# Side-chain preferences of a nanobody at a receiver domain surface

A protein surface that mixes charged and nonpolar groups poses a problem for a binder, which must cover hydrocarbon without stripping water from charges that it cannot pair. The site here is such a surface: a mostly helical face of the cyclic-phosphate processing Receiver domain-containing protein from the Parcubacteria group, where glutamates lie among proline, isoleucine and leucine. The binder is a 116-residue nanobody (VHH). All structures and binding outcomes are computed, and none has been tested by experiment.

Target sequence: MKIYLDDRRAIPEGWAGARNSGEFKALIARATTEKINIEAIAFDHDLGEFDEAGAEITGHTLVKWLGENYPEYIINSEITSHSDDYDGRKNIEGYVKTCKEHPEELLTAREREYPFGEIEREQRKNK

Starting nanobody: EVQLVESGGGLVQAGGSLRLSCAASGSISGIRAIGWYRQAPGKQRVVVASITSNGKLYYSNSVKGRFTISRDNAKNTVYLQMNSLKPEDTAVYYCWLLTSDIRLYWGQGTQVTVSS

Here is the predicted structure of the unmutated complex.
Amino acid sequence: MKIYLDDRRAIPEGWAGARNSGEFKALIARATTEKINIEAIAFDHDLGEFDEAGAEITGHTLVKWLGENYPEYIINSEITSHSDDYDGRKNIEGYVKTCKEHPEELLTAREREYPFGEIEREQRKNK
Amino acid sequence: EVQLVESGGGLVQAGGSLRLSCAASGSISGIRAIGWYRQAPGKQRVVVASITSNGKLYYSNSVKGRFTISRDNAKNTVYLQMNSLKPEDTAVYYCWLLTSDIRLYWGQGTQVTVSS
């Protein structure tokens, strides 16, 4: 499976499209449950999406969520960004580079056991 | 390719002990780190313990002092000795292997159930 996260652009042939965070998480959950290999993930930064508190949900939000919950997909997959937002693209690519360079730190960074899997604009250490 | 096989799970009373094993086989380029995660029903997978190729240890705060990770390099096997078990330790325990060429592999998991 190759996943293309973008709220507006045409989905490339042979890619599964996700238009928002909910669709993205549903594709990840489906691939995990059905044991479908994830070969590549392409991120846009600007999704035009906000959570219930009015905080922006971006491709950077989702790449961090992916690393925290599904480190195998960060470490093992080809991950690219296609955002026109230079800082957004740099943040996504920088996070992925850090994860691939320091995978042990990714795998040992999480101590929390949340009763509910919750995604936020940023992870709070004391939740 | 790489295969991980967990064993040693089961049902145990609170205060009891279990020893989990994880045997790695296949075409392993080298072991950079190996460890354990666990997943309770309806929750996310969370870190339990790990050991790096140079012997650096990690334990989550919830298991520190009760669980001990160890490895047998000759057999490509990692162990998790779990003492003073609590009902909160009830989960599927997953072994993971990080190879030197930066690939992450997971085992199928072994169920640990701690009754009160």

Residues are numbered sequentially along each chain, not by an antibody scheme. Each round makes substitutions in the baseline, the best design up to that point.

## CDR2 and CDR3

In round 1, the model suggests that S50L+I102V enhances recognition of the target. In CDR2, Leu50 only grazes target Thr108, as serine did. In CDR3, Val102 keeps the contact that isoleucine made with target Pro103, despite being a carbon smaller. These contacts do not explain the gain, and neither substitution can be credited alone. Both enter the baseline.

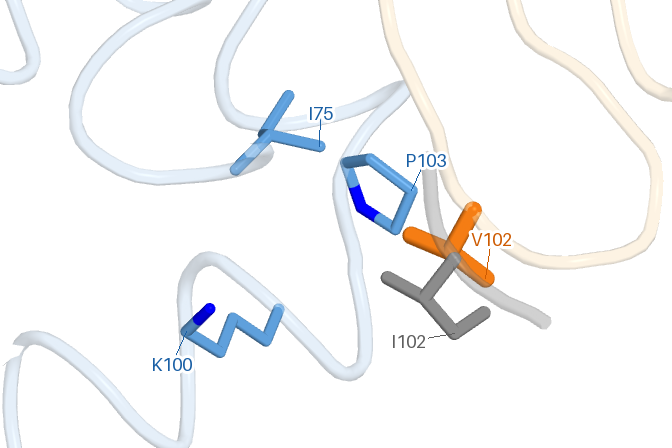
I102V beside target Ile75, Lys100 and Pro103, with the old side chain gray, the new one orange and target residues blue. These views use one predicted model apiece and draw its polar contacts as dashes; the text follows the consensus of the predictions, so the two can differ.

In round 2, V102G ranks below the baseline for predicted binding. Glycine gives up valine's contact with target Pro103 and merely brushes target Ile75 and Asn76. Removing the side chain probably costs some nonpolar cover and may loosen the loop. Val102 stays.

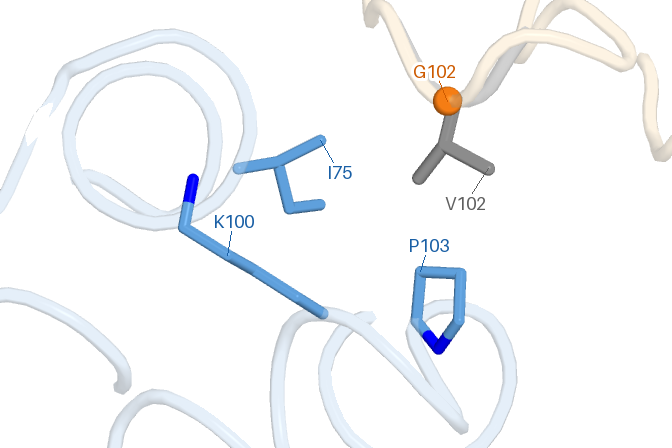
V102G with target Ile75, Lys100 and Pro103.

The predicted effect of L104Y, in round 3, is to weaken binding sharply. Binder Leu104 in CDR3 nestles among target Pro71, Glu72, Ile75 and Leu107, and its backbone hydrogen-bonds to target Asn76. The tyrosine variant cannot be placed reliably on the target. A long, rigid ring with a polar tip may not fit this largely nonpolar space, and leucine is kept.

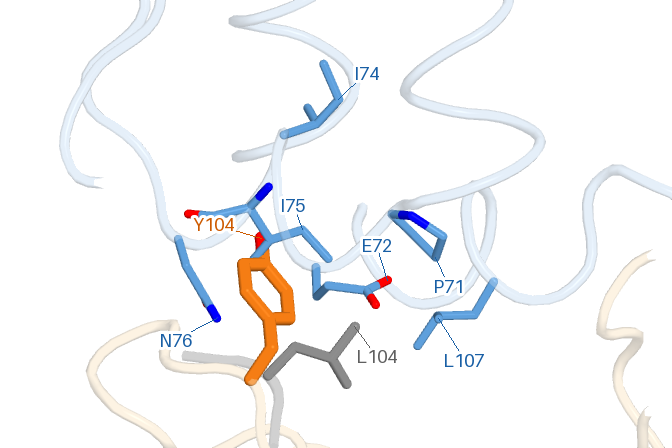
L104Y laid onto the earlier pose, with target Pro71, Glu72, Ile75, Asn76 and Leu107.

## Around target Glu104 and Pro103

By the model's reckoning, the A33S variant of round 4 binds more strongly than the baseline. Ala33 in CDR1 hardly reaches target Glu104, whereas serine lies against it and forms a hydrogen bond. Binder Leu50 also comes into contact with this glutamate, while binder Arg32 and Leu98 lose their packing against it. A small hydroxyl donor suits a carboxylate, which plausibly accounts for the gain. Ser33 is carried forward.

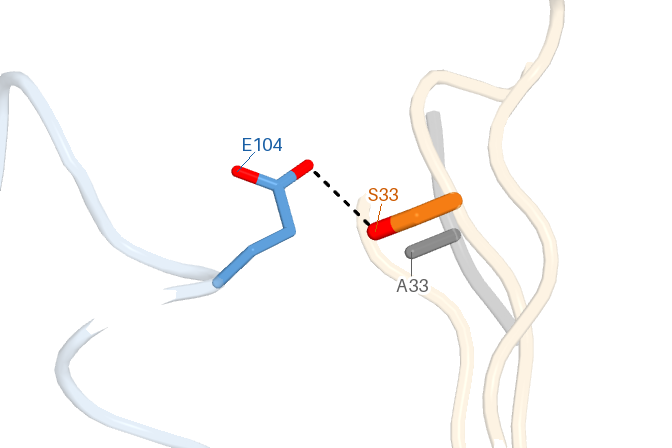
A33S beside target Glu104.

Round 5 flags S33P as probably far looser in binding than the baseline. Proline still touches target Glu104 but cannot donate a hydrogen bond. Binder Ser53 picks up hydrogen bonds to the glutamate, but binder Arg32 loses both its salt bridge there and its contact with target Pro103, and Leu50 loses its contact with Glu104. The rigid ring may reshape CDR1 at the arginine's expense. Serine remains.

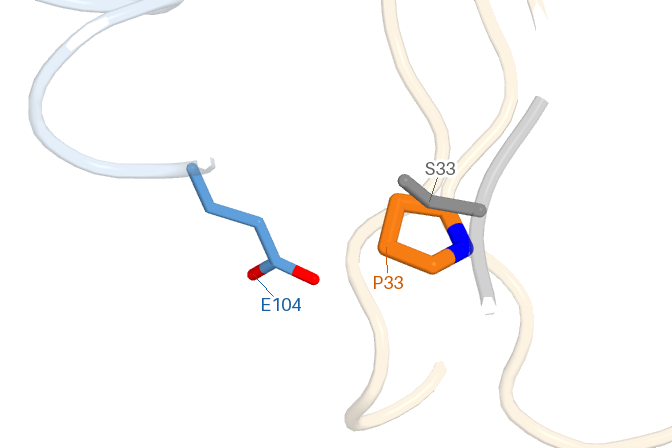
S33P beside target Glu104.

In round 6, S33A+V102H pushes predicted binding steeply downward. No dependable complex emerges from removing the hydroxyl that bonds to target Glu104 and replacing a valine that now only skims target Ile75, Asn76, Lys100 and Pro103. The variant differs from the round 1 design solely by His102, so the histidine appears responsible for the lost pose, perhaps through its bulk or polarity. Neither substitution is kept.

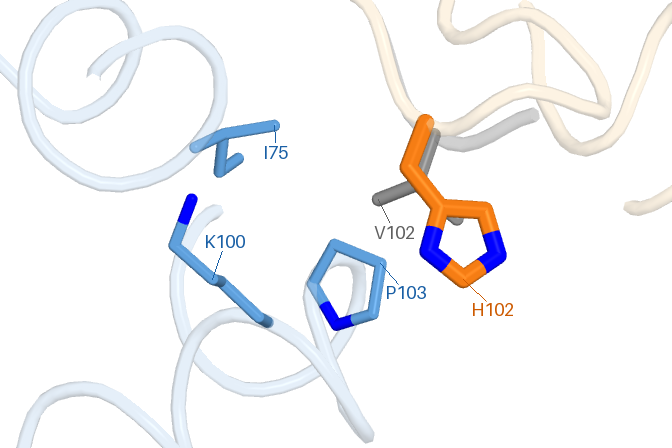
V102H laid onto the earlier pose, with target Ile75, Lys100 and Pro103.

## The CDR contacts with target Asn76 and Glu104

In round 7, the model indicates that R103Y improves recognition. Binder Arg103 in CDR3 rests against target Asn76 and hydrogen-bonds to its backbone. Tyrosine keeps the packing without that bond, and binder Ser60 loses contact with target Glu111. The contacts alone therefore do not account for the gain, although a flat ring may cover the asparagine well with less flexibility to lose. Tyr103 joins the baseline.

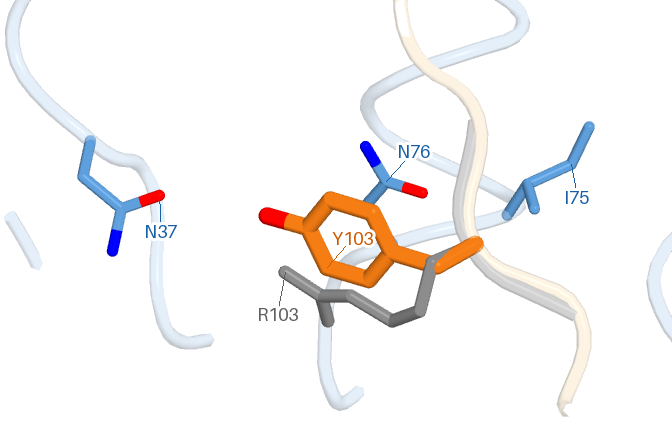
R103Y with target Asn37, Ile75 and Asn76.

Benchmarked against this baseline, R32L in round 8 ranks far lower for predicted binding. Binder Arg32 in CDR1 forms a salt bridge with target Glu104, hydrogen-bonds to the backbone of target Glu101 and lies over target Pro103. With leucine, the model finds no trustworthy pose. Leucine offers hydrocarbon but neither charge nor a side-chain donor, so the polar interactions appear to matter. Arginine stays.

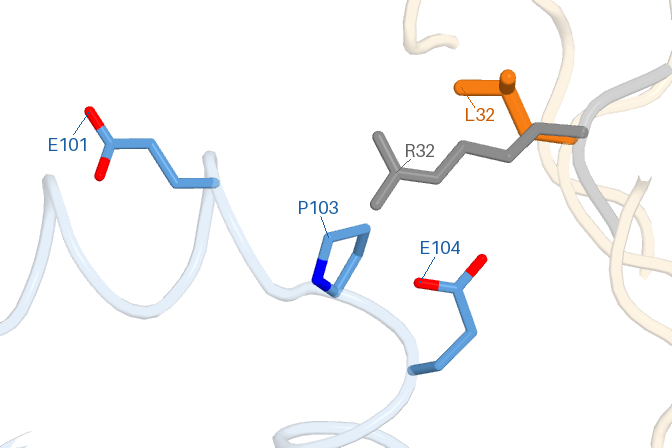
R32L laid onto the earlier pose, with target Glu101, Pro103 and Glu104.

The expected effect of R32K+Y103F, in round 9, is to weaken binding. Lysine preserves the salt bridge, and touches target Pro103 and Glu104, but lacks arginine's bond to the target Glu101 backbone. Phenylalanine meets target Asn76 as tyrosine does, and binder Val102 regains contact with target Pro103. The missing hydrogen bond, the missing ring hydroxyl or both could be at fault. The baseline is unchanged.

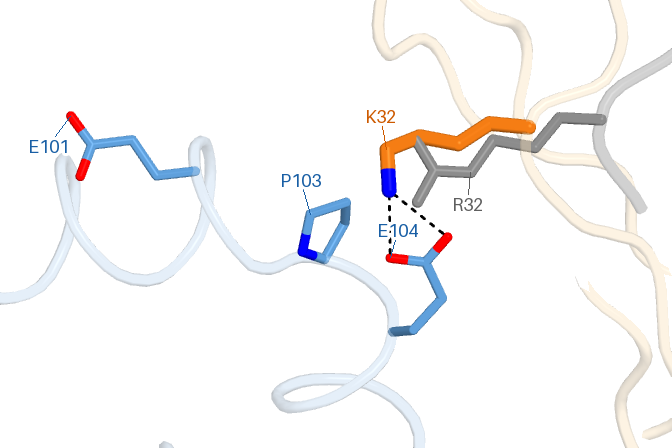
R32K with target Glu101, Pro103 and Glu104.

By the model's estimate, the Y103T variant of round 10 is a much weaker binder than the baseline. The ring that covers target Asn76 is gone, and the binding mode becomes uncertain. Threonine retains a hydroxyl but is short and branches near the backbone, so it may not reach the asparagine. Tyrosine is retained.

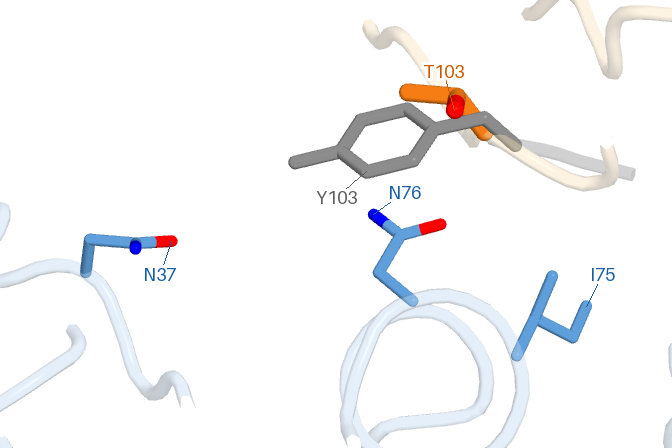
Y103T laid onto the earlier pose, with target Asn37, Ile75 and Asn76.

## Around target Ile75, Pro103 and Leu107

Round 11 marks L104P as likely to bind far more loosely than the baseline. Binder Leu104 contacts target Glu72, Ile75 and Leu107 and bonds through its backbone to target Asn76, whereas the proline variant has no credible pose. Proline shortens the side chain, removes the backbone NH and constrains the loop. Together with the tyrosine result, this suggests a position sensitive to shape, and leucine stays.

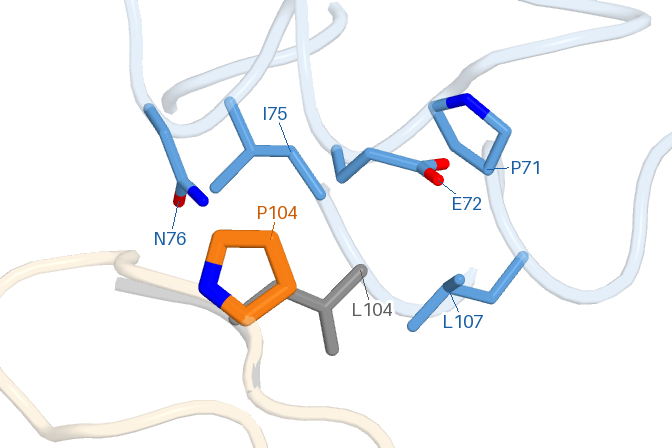
L104P laid onto the earlier pose, with target Pro71, Glu72, Ile75, Asn76 and Leu107.

In round 12, S33L moves predicted binding downward. Leucine touches target Glu104 and extends to target Leu107, but forfeits serine's hydrogen bond. Binder Arg32 gains packing against Glu104, while binder Leu50 loses it and binder Val47 parts from target Thr108. The added nonpolar contact seems not to repay the loss of a donor beside the carboxylate. Ser33 is kept.

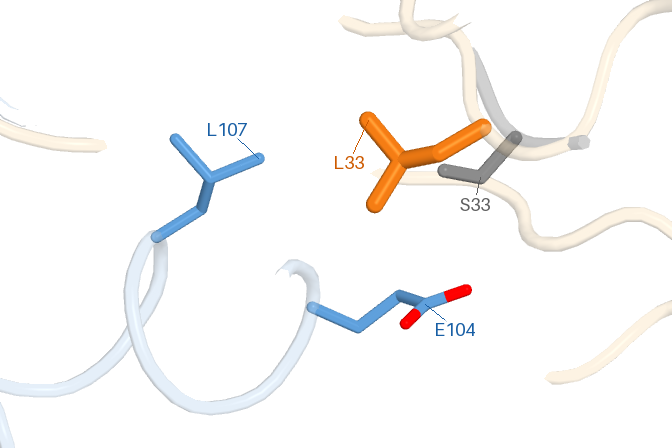
S33L with target Glu104 and Leu107.

In round 13, the model suggests that L98M severely hinders recognition. Binder Leu98 in CDR3 sits against target Pro103, and the methionine variant yields no reliable complex. The one lost contact hardly explains so large an effect from a similarly nonpolar residue. Leucine's compact, branched shape may help support the loop, and it remains in place.

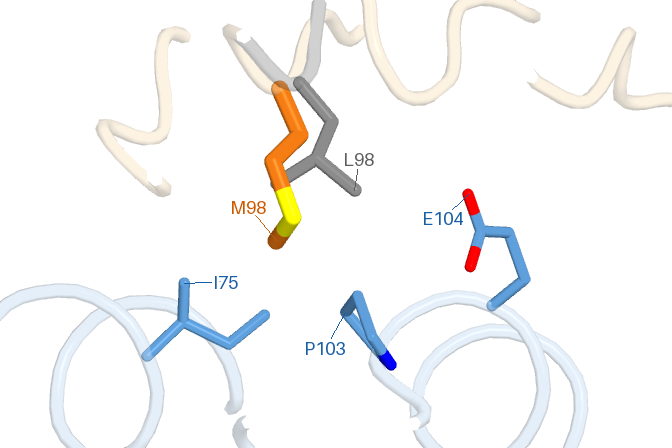
L98M laid onto the earlier pose, with target Ile75, Pro103 and Glu104.

## The loops facing target Asn76 and Glu104

Set against the baseline, V102G+Y103R in round 14 ranks much lower for predicted binding. Arginine restores the hydrogen bond to the target Asn76 backbone, while glycine keeps faint contact with target Ile75 and Asn76 but none with Lys100 or Pro103. The nanobody shifts on the target, and binder Asn61 loses its backbone bond to target Glu111. Each residue was the poorer option in an earlier single comparison, so both probably contribute. Neither is adopted.

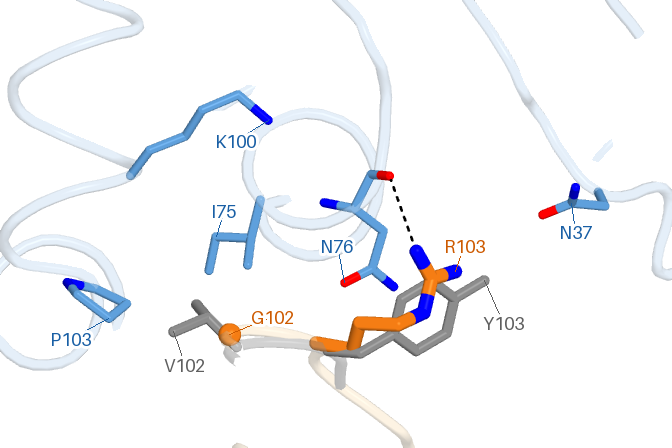
V102G+Y103R with target Asn37, Ile75, Asn76, Lys100 and Pro103.

The computed effect of Y103L, in round 15, is to weaken binding greatly. Leucine still contacts target Asn76, but the nanobody changes position, and target Glu111 loses both its contact with binder Tyr58 and its bond to the binder Asn61 backbone. Touching the asparagine is apparently not enough, and the shape of the side chain may influence how the whole binder sits. Tyrosine stays.

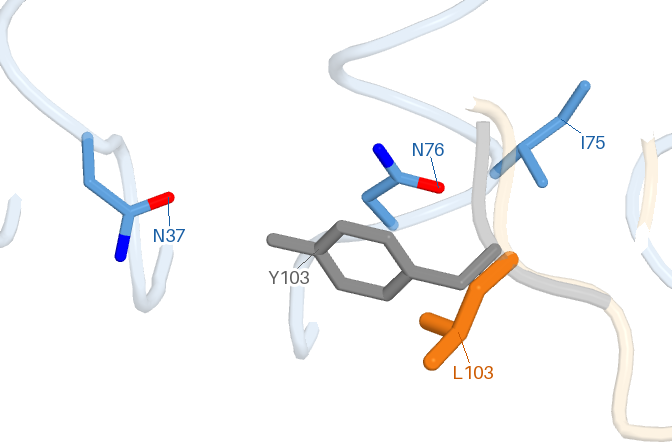
Y103L with target Asn37, Ile75 and Asn76.

As the model judges it, the S33G variant of round 16 binds far more weakly than the baseline. Glycine removes the side chain that touches and hydrogen-bonds to target Glu104, and no convincing pose results. Alanine also lacks the hydroxyl yet allowed a pose in earlier designs, so extra flexibility in CDR1 may add to the loss. Serine is retained.

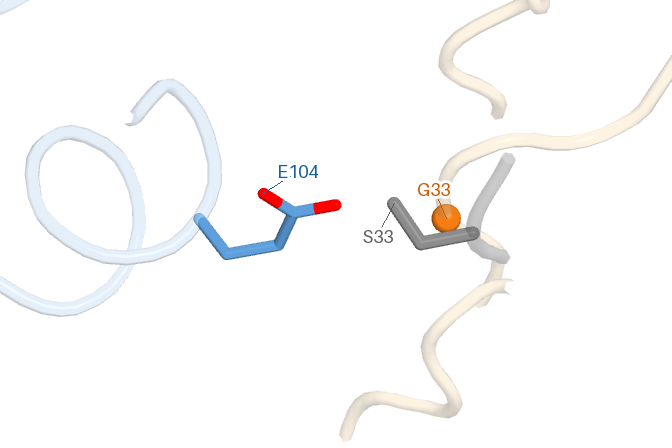
S33G laid onto the earlier pose, beside target Glu104.

Round 17 flags Y103D as probably much looser in binding than the baseline. Replacing the ring beside target Asn76 with aspartate leaves the complex without a dependable geometry. Like threonine, aspartate may be too short, and it also brings negative charge toward a glutamate-rich face. Tyr103 is kept.

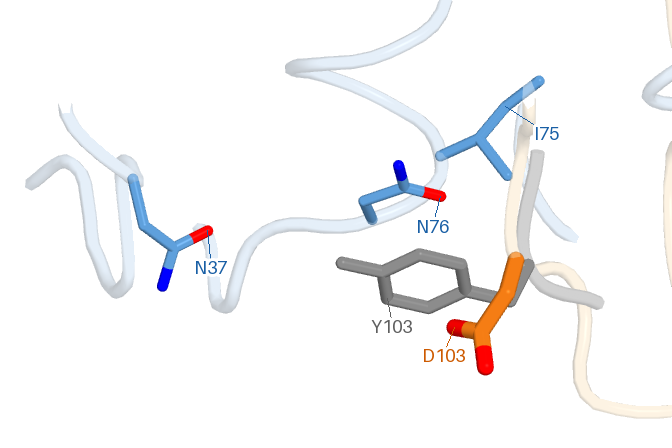
Y103D laid onto the earlier pose, with target Asn37, Ile75 and Asn76.

## The assembled interface

The best design overall is that of round 7, carrying A33S+S50L+I102V+R103Y. It is predicted to bind far better than the starting nanobody, and its modelled interface is moderately confident.

Final nanobody: EVQLVESGGGLVQAGGSLRLSCAASGSISGIRSIGWYRQAPGKQRVVVALITSNGKLYYSNSVKGRFTISRDNAKNTVYLQMNSLKPEDTAVYYCWLLTSDVYLYWGQGTQVTVSS

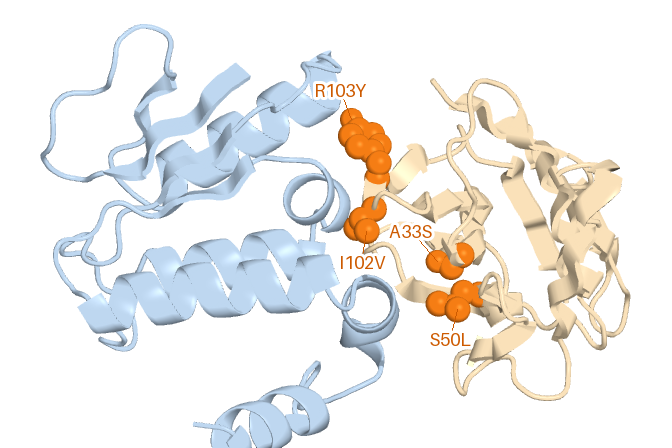
The final complex, with the target pale blue, the binder pale orange and the side chains that differ from the start as orange spheres.

## What the target asks of a binder

Around target Glu104, the predictions favor well-placed donors: arginine at binder position 32 for the salt bridge and the bond to the target Glu101 backbone, and serine at 33 for a hydrogen bond with little bulk. On the nonpolar patch formed by target Ile75, Pro103 and Leu107, they favor compact, branched side chains, namely leucine at binder positions 98 and 104 and valine at the edge in position 102. Over target Asn76, they favor tyrosine at binder position 103, probably for its reach and flat ring.

The framework and CDR2 supply the rest of the modelled interface, together with binder Trp96 in CDR3. Binder Tyr37 and Trp96 meet target Leu107, Arg45 and Trp106 meet target Glu72, and Gln44 bonds to target Asn69 and Arg110. Binder Val47, Tyr58 and Asn61 cover the region of target Thr108 and Glu111, and Leu50 lies against target Glu104. None of these positions is varied alone, so their preferences remain open.

The predictions disfavor leucine at binder position 32; glycine, proline or leucine at 33; methionine at 98; glycine or histidine at 102; threonine, aspartate or leucine at 103; and tyrosine or proline at 104. On this surface, they reward a match of shape and polarity at each position over added bulk or hydrophobicity.